# Designing a minibinder against translation initiation factor IF-3

The target is translation initiation factor IF-3 from Chloroflexota.

Target sequence: MMKKPRGPIRPTARPLPVNRQIRAREVRVIAEDGEQLGTLLIAKALQVAQERELDLVMVSPNSVPPVCRLVDYGRFKYEQLKKDKKGRKAQKGLLREVRLRPKIEEHDLQDKIRKTRELLAEGNKVKITVRFRGREIVYPEFGWQVLKRVAEALKDDAVATSQPSKDARNIALTLAPLATTTTKKPQEANKNAETENSQGS

Starting binder: QPEWSLAEVKRRLRERIRRLRRKKRRGRISGSEEGWLASYKLILRWIETMDPTFRRWIRVMVQYALDMEEAERRRRRRRRQ

Folding the sequences together gives this model.
């Protein structure tokens, strides 16, 4: 038999359609635990996903009907990112840090978000740190509000990676790039030795 | 440390909010606990209104918040000895 089932989702491909991005009228749905729910109208499949607090992800768009799985999409993307890192050589991206205050002004927050997005687009990981000073620690909700704003702005650019921190005066999240736009920053017009490498594969 | 499902996150938040509200009604809530209560209510509202694509971000935030408050509670208990 010549057909292999599709394996894990490819990390460098365009993101798979999720939830309302799915344009098929009917889909074959597989639950998170592997249970086959059969062919459902898209409206019903979305309802089932909502009831189970999962996302509907089209993992096989070329099937008739397309095949979808119920998964937590954020976790799914994160796990794919981890597998790519483990199987590859060191990435060229660096770990960069962007620091915020809990009561950052709106204009400054937008500047920090723009810088973060630029760093992510260059392939860097970015550690977002909200620093509390003195009495600010009594109002942790301001830090959480700032992180929510960052999350909303960067949801399509990054995945948050969890590292529970024991630092009581800082809240920090590390962001990894979600998809690489091949925009290289121009360092001096690319004057460096580029390629003693890419030899024939 | 196991990743919590969204349902487990909501359950833990609601339970913690319930306990803190009870303390507040009895006049026994500290200022630091009021700050955490405000934080938890804010985060729970986000879970209920935010786009599901934020789910991993929210879970990381909640787990971190609960761990920070628990660490603060342990430090207070230690100092009372």
């Amino acid at each position: 038999m010549m057909k292999k089932p599709r394996g894990p989702i490819r990390p460098t491909a365009r993101p798979l359609p999720v939830n309302r991005q799915i344009r098929a009228r009917e889909v074959r749905v597989i639950a998170e635990d592997g249970e086959q729910l059969g062919t459902l109208l898209i409206a019903k499949a979305l309802q089932v996903a909502q009831e189970r607090e999962l996302d509907l992800v089209m993992v096989s768009p070329n099937s008739v009907p397309p095949v979808c799985r119920l998964v937590d999409y954020g976790r799914f993307k994160y796990e794919q990112l981890k597998k790519d890192k483990k199987g590859r050589k060191a990435q060229k991206g660096l770990l960069r840090e962007v620091r915020l205050r809990p009561k950052i002004e709106e204009h400054d927050l937008q500047d920090k978000i723009r810088k973060t997005r630029e760093l992510l687009a260059e392939g860097n990981k970015v550690k977002i740190t909200v620093r509390f000073r003195g009495r600010e620690i009594v109002y942790p909700e301001f830090g959480w509000q700032v992180l929510k704003r960052v999350a909303e702005a960067l949801k399509d650019d990054a995945v948050a990676t969890s590292q529970p921190s024991k630092d009581a005066r800082n809240i920090a999240l590390t962001l990894a790039p979600l998809a690489t736009t091949t925009t290289k920053k121009p360092q001096e017009a690319n004057k460096n030795a580029e390629t003693e490498n890419s030899q024939g594969s | 440390q196991p990743e919590w499902s969204l349902a487990e996150v909501k359950r833990r938040l609601r339970e913690r909010i319930r306990r803190l509200r009870r303390k507040k009604r009895r006049g026994r809530i500290s200022g630091s606990e009021e700050g955490w209560l405000a934080s938890y209510k804010l985060i729970l509202r986000w879970i209920e209104t935010m786009d599901p694509t934020f789910r991993r971000w929210i879970r990381v935030m909640v787990q971190y918040a609960l761990d920070m408050e628990e660490a603060e509670r342990r430090r207070r208990r230690r100092r009372r000895q």

However plausible they look, all structures and binding effects here are computed predictions, not measurements.

## Y64Q

What happens when glutamine replaces Y64 in the binder's third helix?

Prediction: The substitution is neutral. Y64 lies against target W144, S165 and I171 and hydrogen bonds to the backbone of N170. Glutamine gives up I171 but keeps W144 and S165, and bonds to the A172 backbone instead, plausibly an even trade. The starting binder remains the working design.

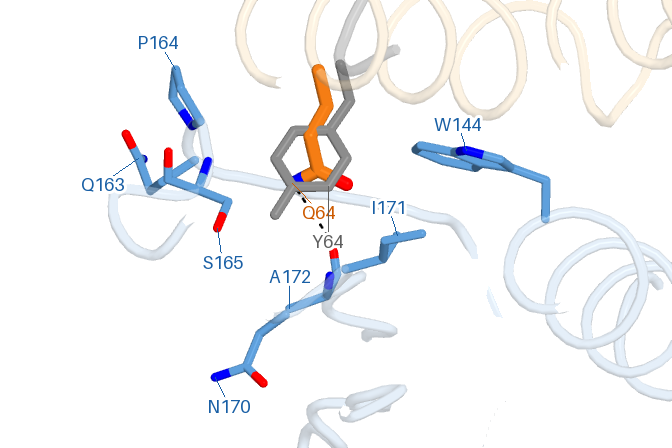
Y64Q near target W144, S165 and A172, with the old side chain gray, the new one orange and target residues blue. The close-ups each come from a single predicted structure, whose polar contacts are dashed; some don't hold up in repeat predictions, and the text doesn't count them.

## W46L, F54R and R55K

How does the binder fare with two aromatics and an arginine replaced?

Prediction: This design sharply diminishes binding and is set aside. Originally, W46 in the second helix covers target W144, Q145 and K148, while F54 in the third meets A151, E152 and K155. Binder R55 forms a salt bridge with target D55. The variant has no reliable modelled placement, so the loss of aromatic surface is only a possible cause.

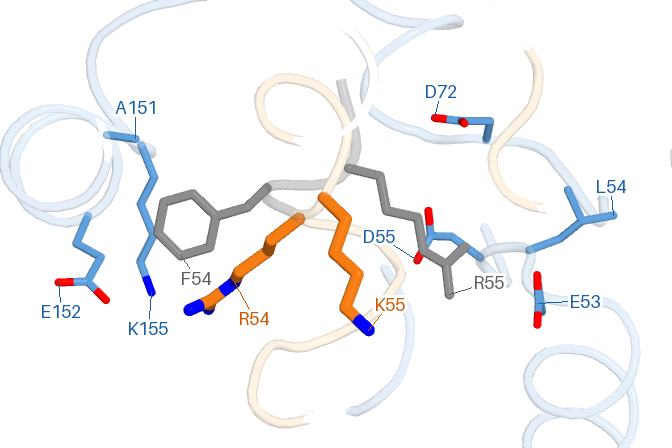
F54R and R55K overlaid on the earlier pose, near target D55, A151 and K155.

## V60I

Is there room for an extra carbon at binder position 60?

Prediction: Isoleucine is deleterious, and valine stays. V60 nestles against target S162 and L173, whereas I60 rests on A160 instead. The longer branch may fit poorly into the space that valine occupies.

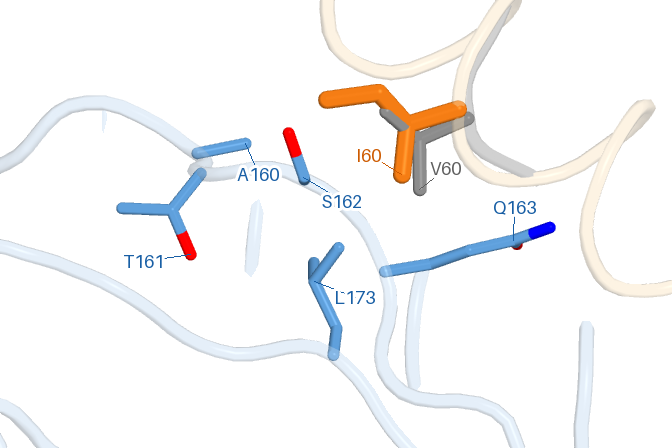
V60I beside target A160, S162 and L173.

## G31E

What does a glutamate do at position 31 of the binder's second helix?

Prediction: Binding is essentially unchanged. G31 has no lasting contact with the target, while E31 forms a salt bridge with target R135, touches V138 and hydrogen bonds to Y139. Exposed polar interactions often barely repay the cost of shedding water, which may apply here. The working design keeps glycine.

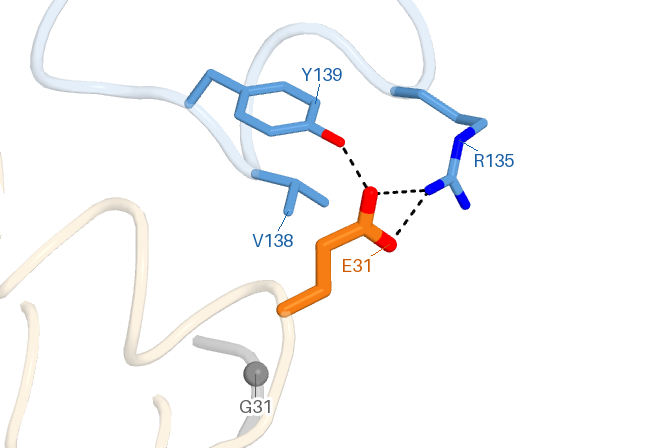
G31E with target R135, V138 and Y139.

## G35P

Can proline stand in for G35, a turn further along that helix?

Prediction: The substitution diminishes binding and is dropped. G35 only grazes target V138, P140 and E141, and the proline variant cannot be placed on the target with confidence. Proline lacks the backbone NH used in helical hydrogen bonding, so it may distort this stretch.

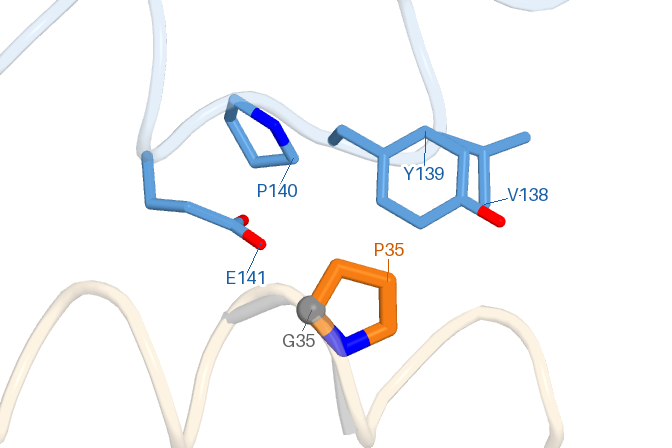
G35P overlaid on the earlier pose, near target V138, P140 and E141.

## W57Y

How does tyrosine compare with the binder's tryptophan at position 57?

Prediction: It is deleterious, so W57 stays. Tryptophan fills a nonpolar patch formed by target A151, A158, A160 and L175. Tyrosine trades L175 for L173 and hydrogen bonds to the A158 backbone. Meanwhile, binder V60 loses target L173 and binder Y64 loses W144, suggesting that the cost lies in disturbed packing along the helix.

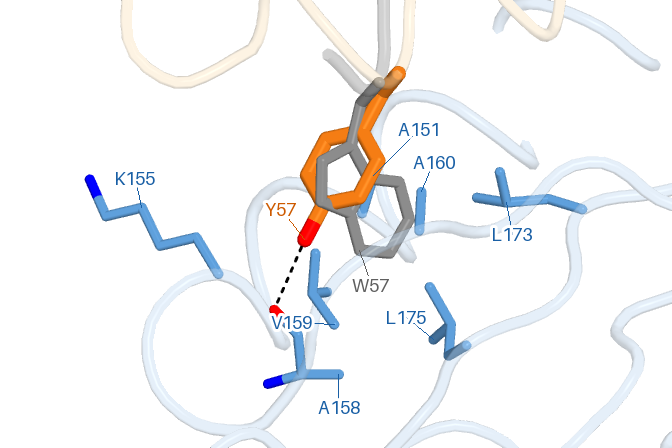
W57Y among target A151, A158, A160, L173 and L175.

## D51F, R56K and W57R

What if a loop aspartate and two residues of the third helix change together?

Prediction: The combination is strongly deleterious and is discarded. Beforehand, binder D51 brushes target K155, R56 touches G74 and hydrogen bonds to the A160 backbone, and W57 sits in its nonpolar patch. No dependable bound arrangement emerges for the variant. Putting a charge in that patch could be costly, but the substitutions cannot be judged separately.

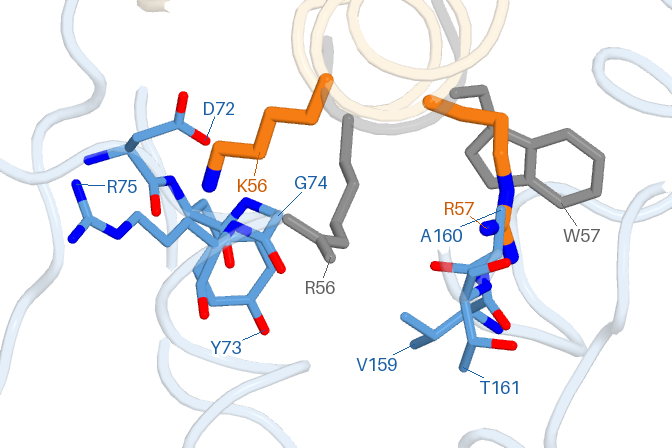
W57R and R56K overlaid on the earlier pose, near target G74 and A160.

## M61Y

Does the middle of the binder's third helix accommodate an aromatic ring?

Prediction: The effect is neutral, and methionine is retained. M61 contacts target W144 and L147; tyrosine keeps W144 and turns toward P164 and I171. Its neighbors readjust: binder I58 gains target W144, for example, while R56 loses its bond to the A160 backbone. Gains and losses appear to cancel.

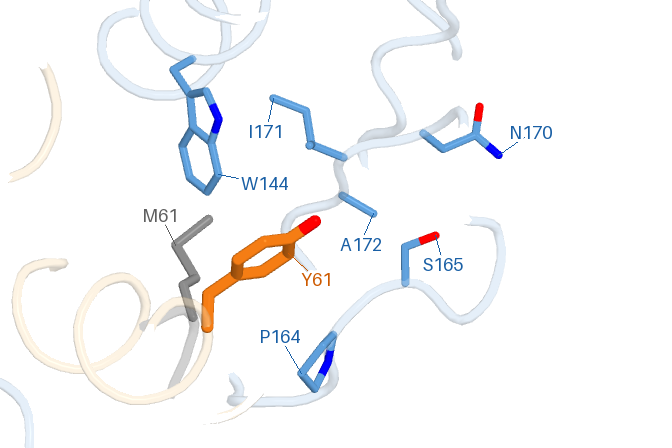
M61Y near target W144, P164 and I171, with the old binder overlaid on the new pose.

## M68V

What comes of a short, branched side chain at binder position 68?

Prediction: Valine is neutral and is not adopted. M68 leans on target I171, whereas V68 meets A168 in the adjoining loop, and binder Y64 picks up target A172. One nonpolar contact seems to replace another.

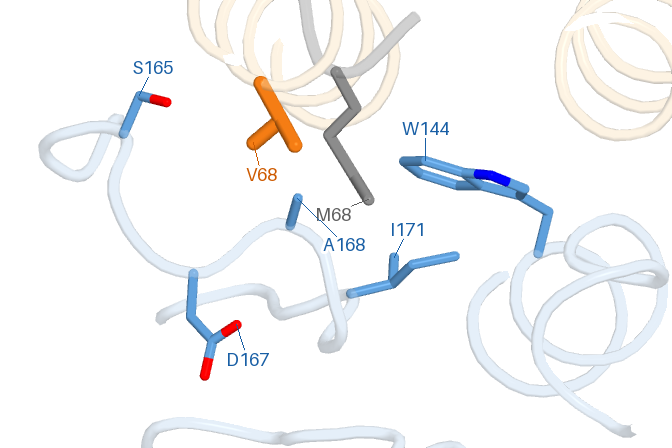
M68V beside target A168 and I171.

## F54M, W57T and Y64Q

How does the third helix do with these three aromatics replaced?

Prediction: Together, the substitutions boost binding, and this becomes the working design. M54 keeps target A151 and E152 but releases K155. T57 holds A160 and adds L173, giving up the rest of tryptophan's patch. Q64 stays against W144 and hydrogen bonds to the A172 backbone. Elsewhere, binder K10 gains target E53 and M61 gains K148, while V60 loses S162.

Smaller side chains may let the helix settle more comfortably. Y64Q alone is neutral, so the gain presumably involves the other substitutions or their combination.

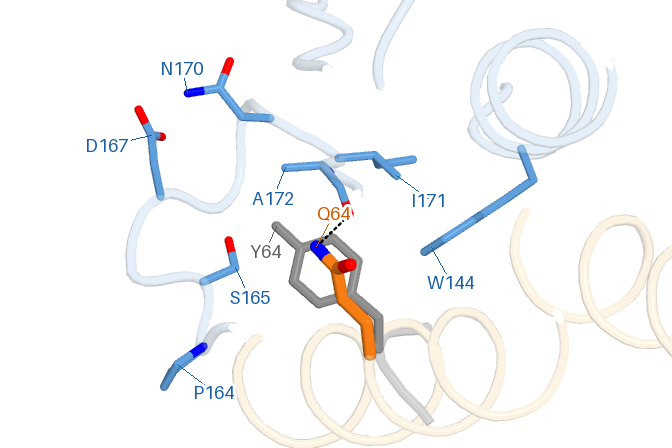
Y64Q, one of this design's substitutions, near target W144 and A172.

## E3A

Does the glutamate near the binder's N-terminus matter?

Prediction: Replacing it diminishes binding, so E3 stays. In the working design it only skims target R75, and alanine makes no persistent contact. Binder K10 also loses target E53, and binder T53 loses Y73, although M54 regains K155. Even a loose charge attraction may help position this side of the binder.

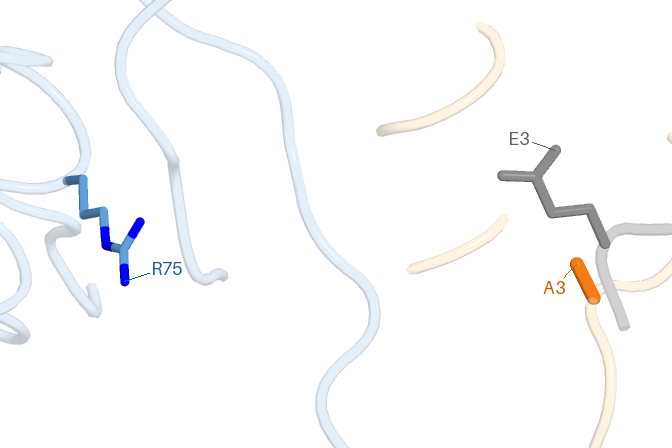
E3A and target R75.

## S39T

What does an added methyl group do at position 39 in the binder's second helix?

Prediction: Threonine is beneficial and joins the working design. Like serine, it touches target E141 and hydrogen bonds to its backbone, but it also reaches W144. Binder V60 recovers target S162 as well. The likely advantage is extra nonpolar contact without sacrificing the hydroxyl.

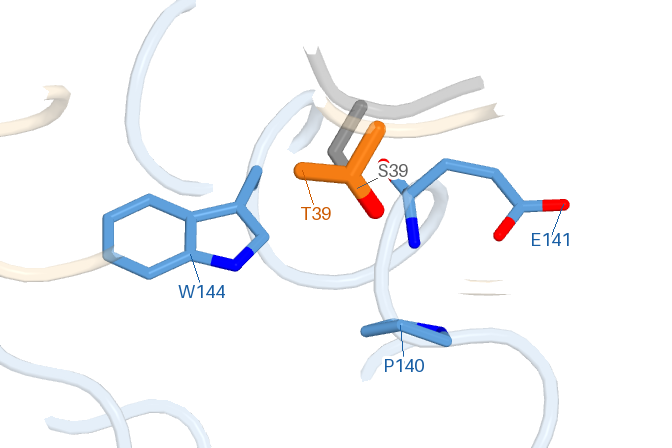
S39T beside target P140, E141 and W144.

## R55K, V60I and M61Q

What follows from changing these three positions along the third helix?

Prediction: Binding is greatly diminished, and the working design stands. Binder K55 loses arginine's salt bridge to target D55, and I60 leaves L173 and scarcely reaches S162. Q61 keeps W144 and bonds to the A172 backbone but abandons L147 and K148. The binder shifts on the target, breaking the salt bridge between its D51 and target K155. V60I, deleterious alone earlier, probably contributes.

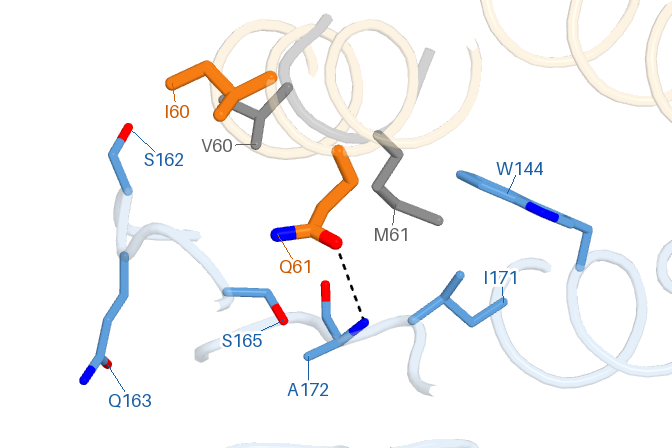
M61Q and V60I near target W144, S162 and A172, with the old binder overlaid on the new pose.

## T53R, R56K and M61L

How do arginine, lysine and leucine perform at these third-helix positions?

Prediction: The set is deleterious and is not kept. Binder T53 rests against target Y73; arginine instead pairs with D156 but approaches the like-charged K155. K56 loses arginine's contacts with target G74 and Y78 and its bond to the A160 backbone. L61 retains only W144. These losses together may outweigh the new salt bridge.

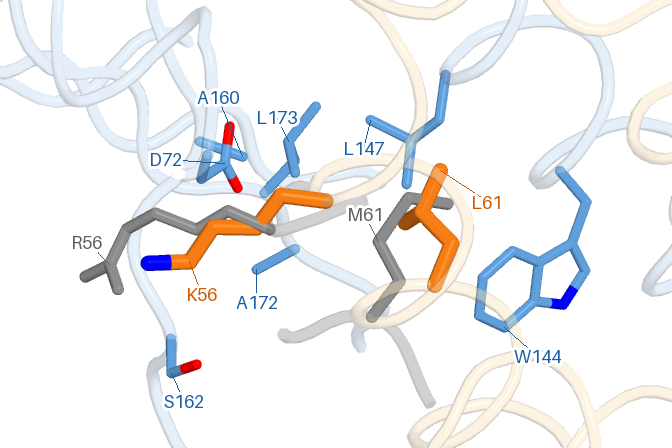
M61L and R56K near target W144, L147 and A160.

## W46Q, R55Y and R56I

Can other chemistries take over from the binder's W46, R55 and R56?

Prediction: This design is highly deleterious and goes no further. None of the new residues holds a stable contact with the target. Gone are tryptophan's cover over target W144, Q145 and K148, the salt bridge to D55 and the hydrogen bond to A160. The binder also moves, consistent with losing anchors on both helices.

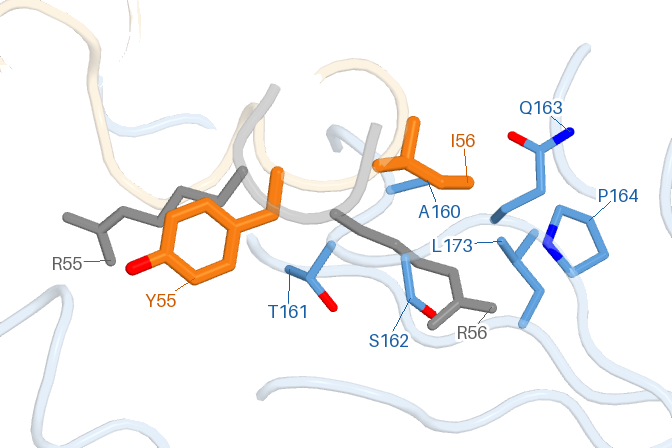
R56I and R55Y near target A160, T161 and S162, with the old binder overlaid on the new pose.

## M68I

What does isoleucine do at binder position 68?

Prediction: It boosts binding and is carried forward. I68 leaves methionine's partner, target I171, to lie along the loop of S165, K166, D167 and A168. Binder A71 gains target K166, Q64 adds a hydrogen bond to the Q163 backbone, and V60 trades L173 for T161. Isoleucine may span this loop better than the shorter valine, though valine was tried in an earlier background.

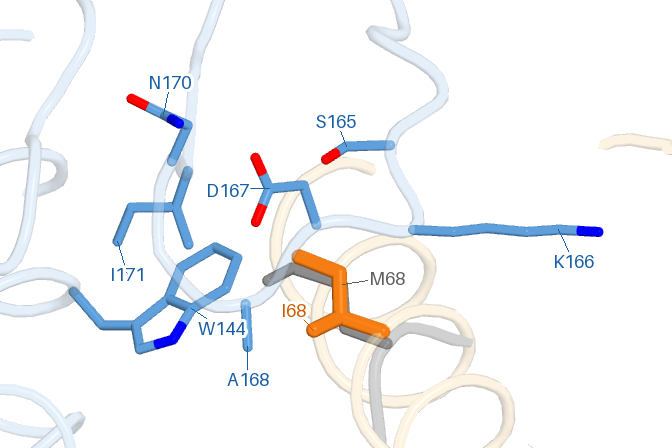
M68I beside target S165, K166, D167, A168 and I171.

## S32V

Does a nonpolar residue at position 32 of the second helix make a difference?

Prediction: The change is neutral, so serine remains. Neither side chain engages the target consistently, which fits the outcome, although binder W36 gains contact with target W144.

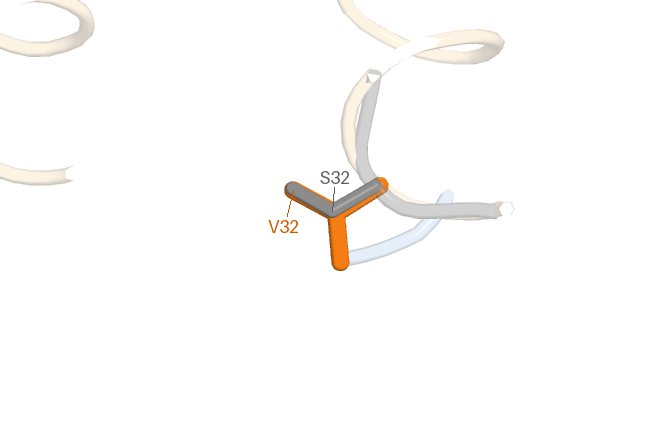
S32V, with no target residue close enough to be drawn.

## S32V, W36Y, A38K and L42M

What happens when S32V comes with three more substitutions in the same helix?

Prediction: The combination is beneficial and becomes the working design. V32 now reaches target I137. The old residues at 36, 38 and 42 make only glancing contacts. Y36, by contrast, sits against target P140 and W144 and hydrogen bonds to W144, K38 lies along E141, and M42 meets E141 and Q145. Binder M61 loses target L147. The second helix appears better seated, but no single substitution can take the credit.

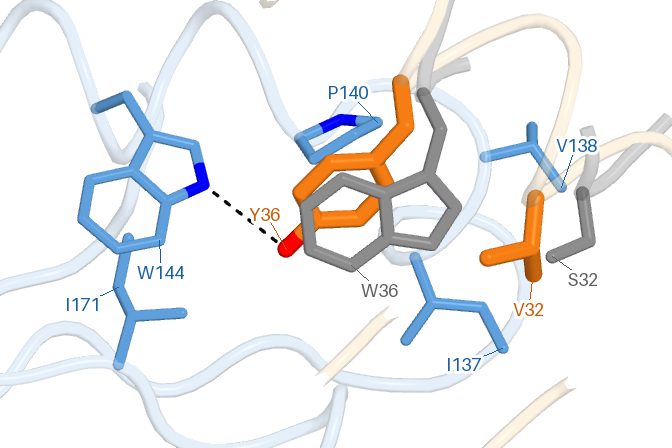
W36Y and S32V near target I137, P140 and W144, with the old binder overlaid on the new pose.

## What this target wants from a binder

That last design is the best overall, predicted to bind far better than the start. It carries S32V, W36Y, A38K, S39T, L42M, F54M, W57T, Y64Q and M68I.

Final binder: QPEWSLAEVKRRLRERIRRLRRKKRRGRISGVEEGYLKTYKMILRWIETMDPTMRRTIRVMVQQALDIEEAERRRRRRRRQ

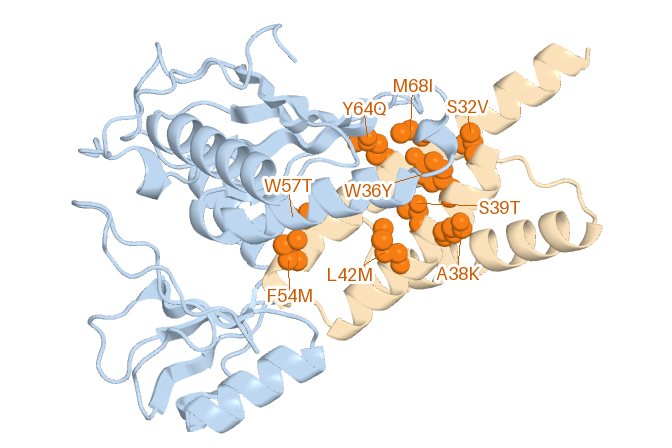
The final complex, with the target pale blue, the binder pale orange and side chains that differ from the start as orange spheres.

The predictions favor two binder helices gathered around target W144. On the second helix, that means aromatics at 36 and 46 and a small hydroxyl-bearing residue at 39, preferably threonine. V32, K38 and M42 extend this surface, though they are supported only as a group with Y36.

On the third helix, the models favor compact valine at 60, methionine at 61 against target W144 and K148, and isoleucine at 68 along the target's S165–A168 loop. Methionine at 54, threonine at 57 and a backbone-bonding glutamine at 64 together outperform the original aromatics.

Around this core, the predictions favor keeping binder E3 opposite target R75, and arginines at 55 and 56, which end up bonding to the backbones of target E53 and A160. Binder D51 and R59 add salt bridges to target K155 and D72.

The substitutions predicted to hurt on their own are alanine at 3, proline at 35, tyrosine at 57 and isoleucine at 60. Every design replacing W46, R55 or R56 also fares worse, though always alongside other changes.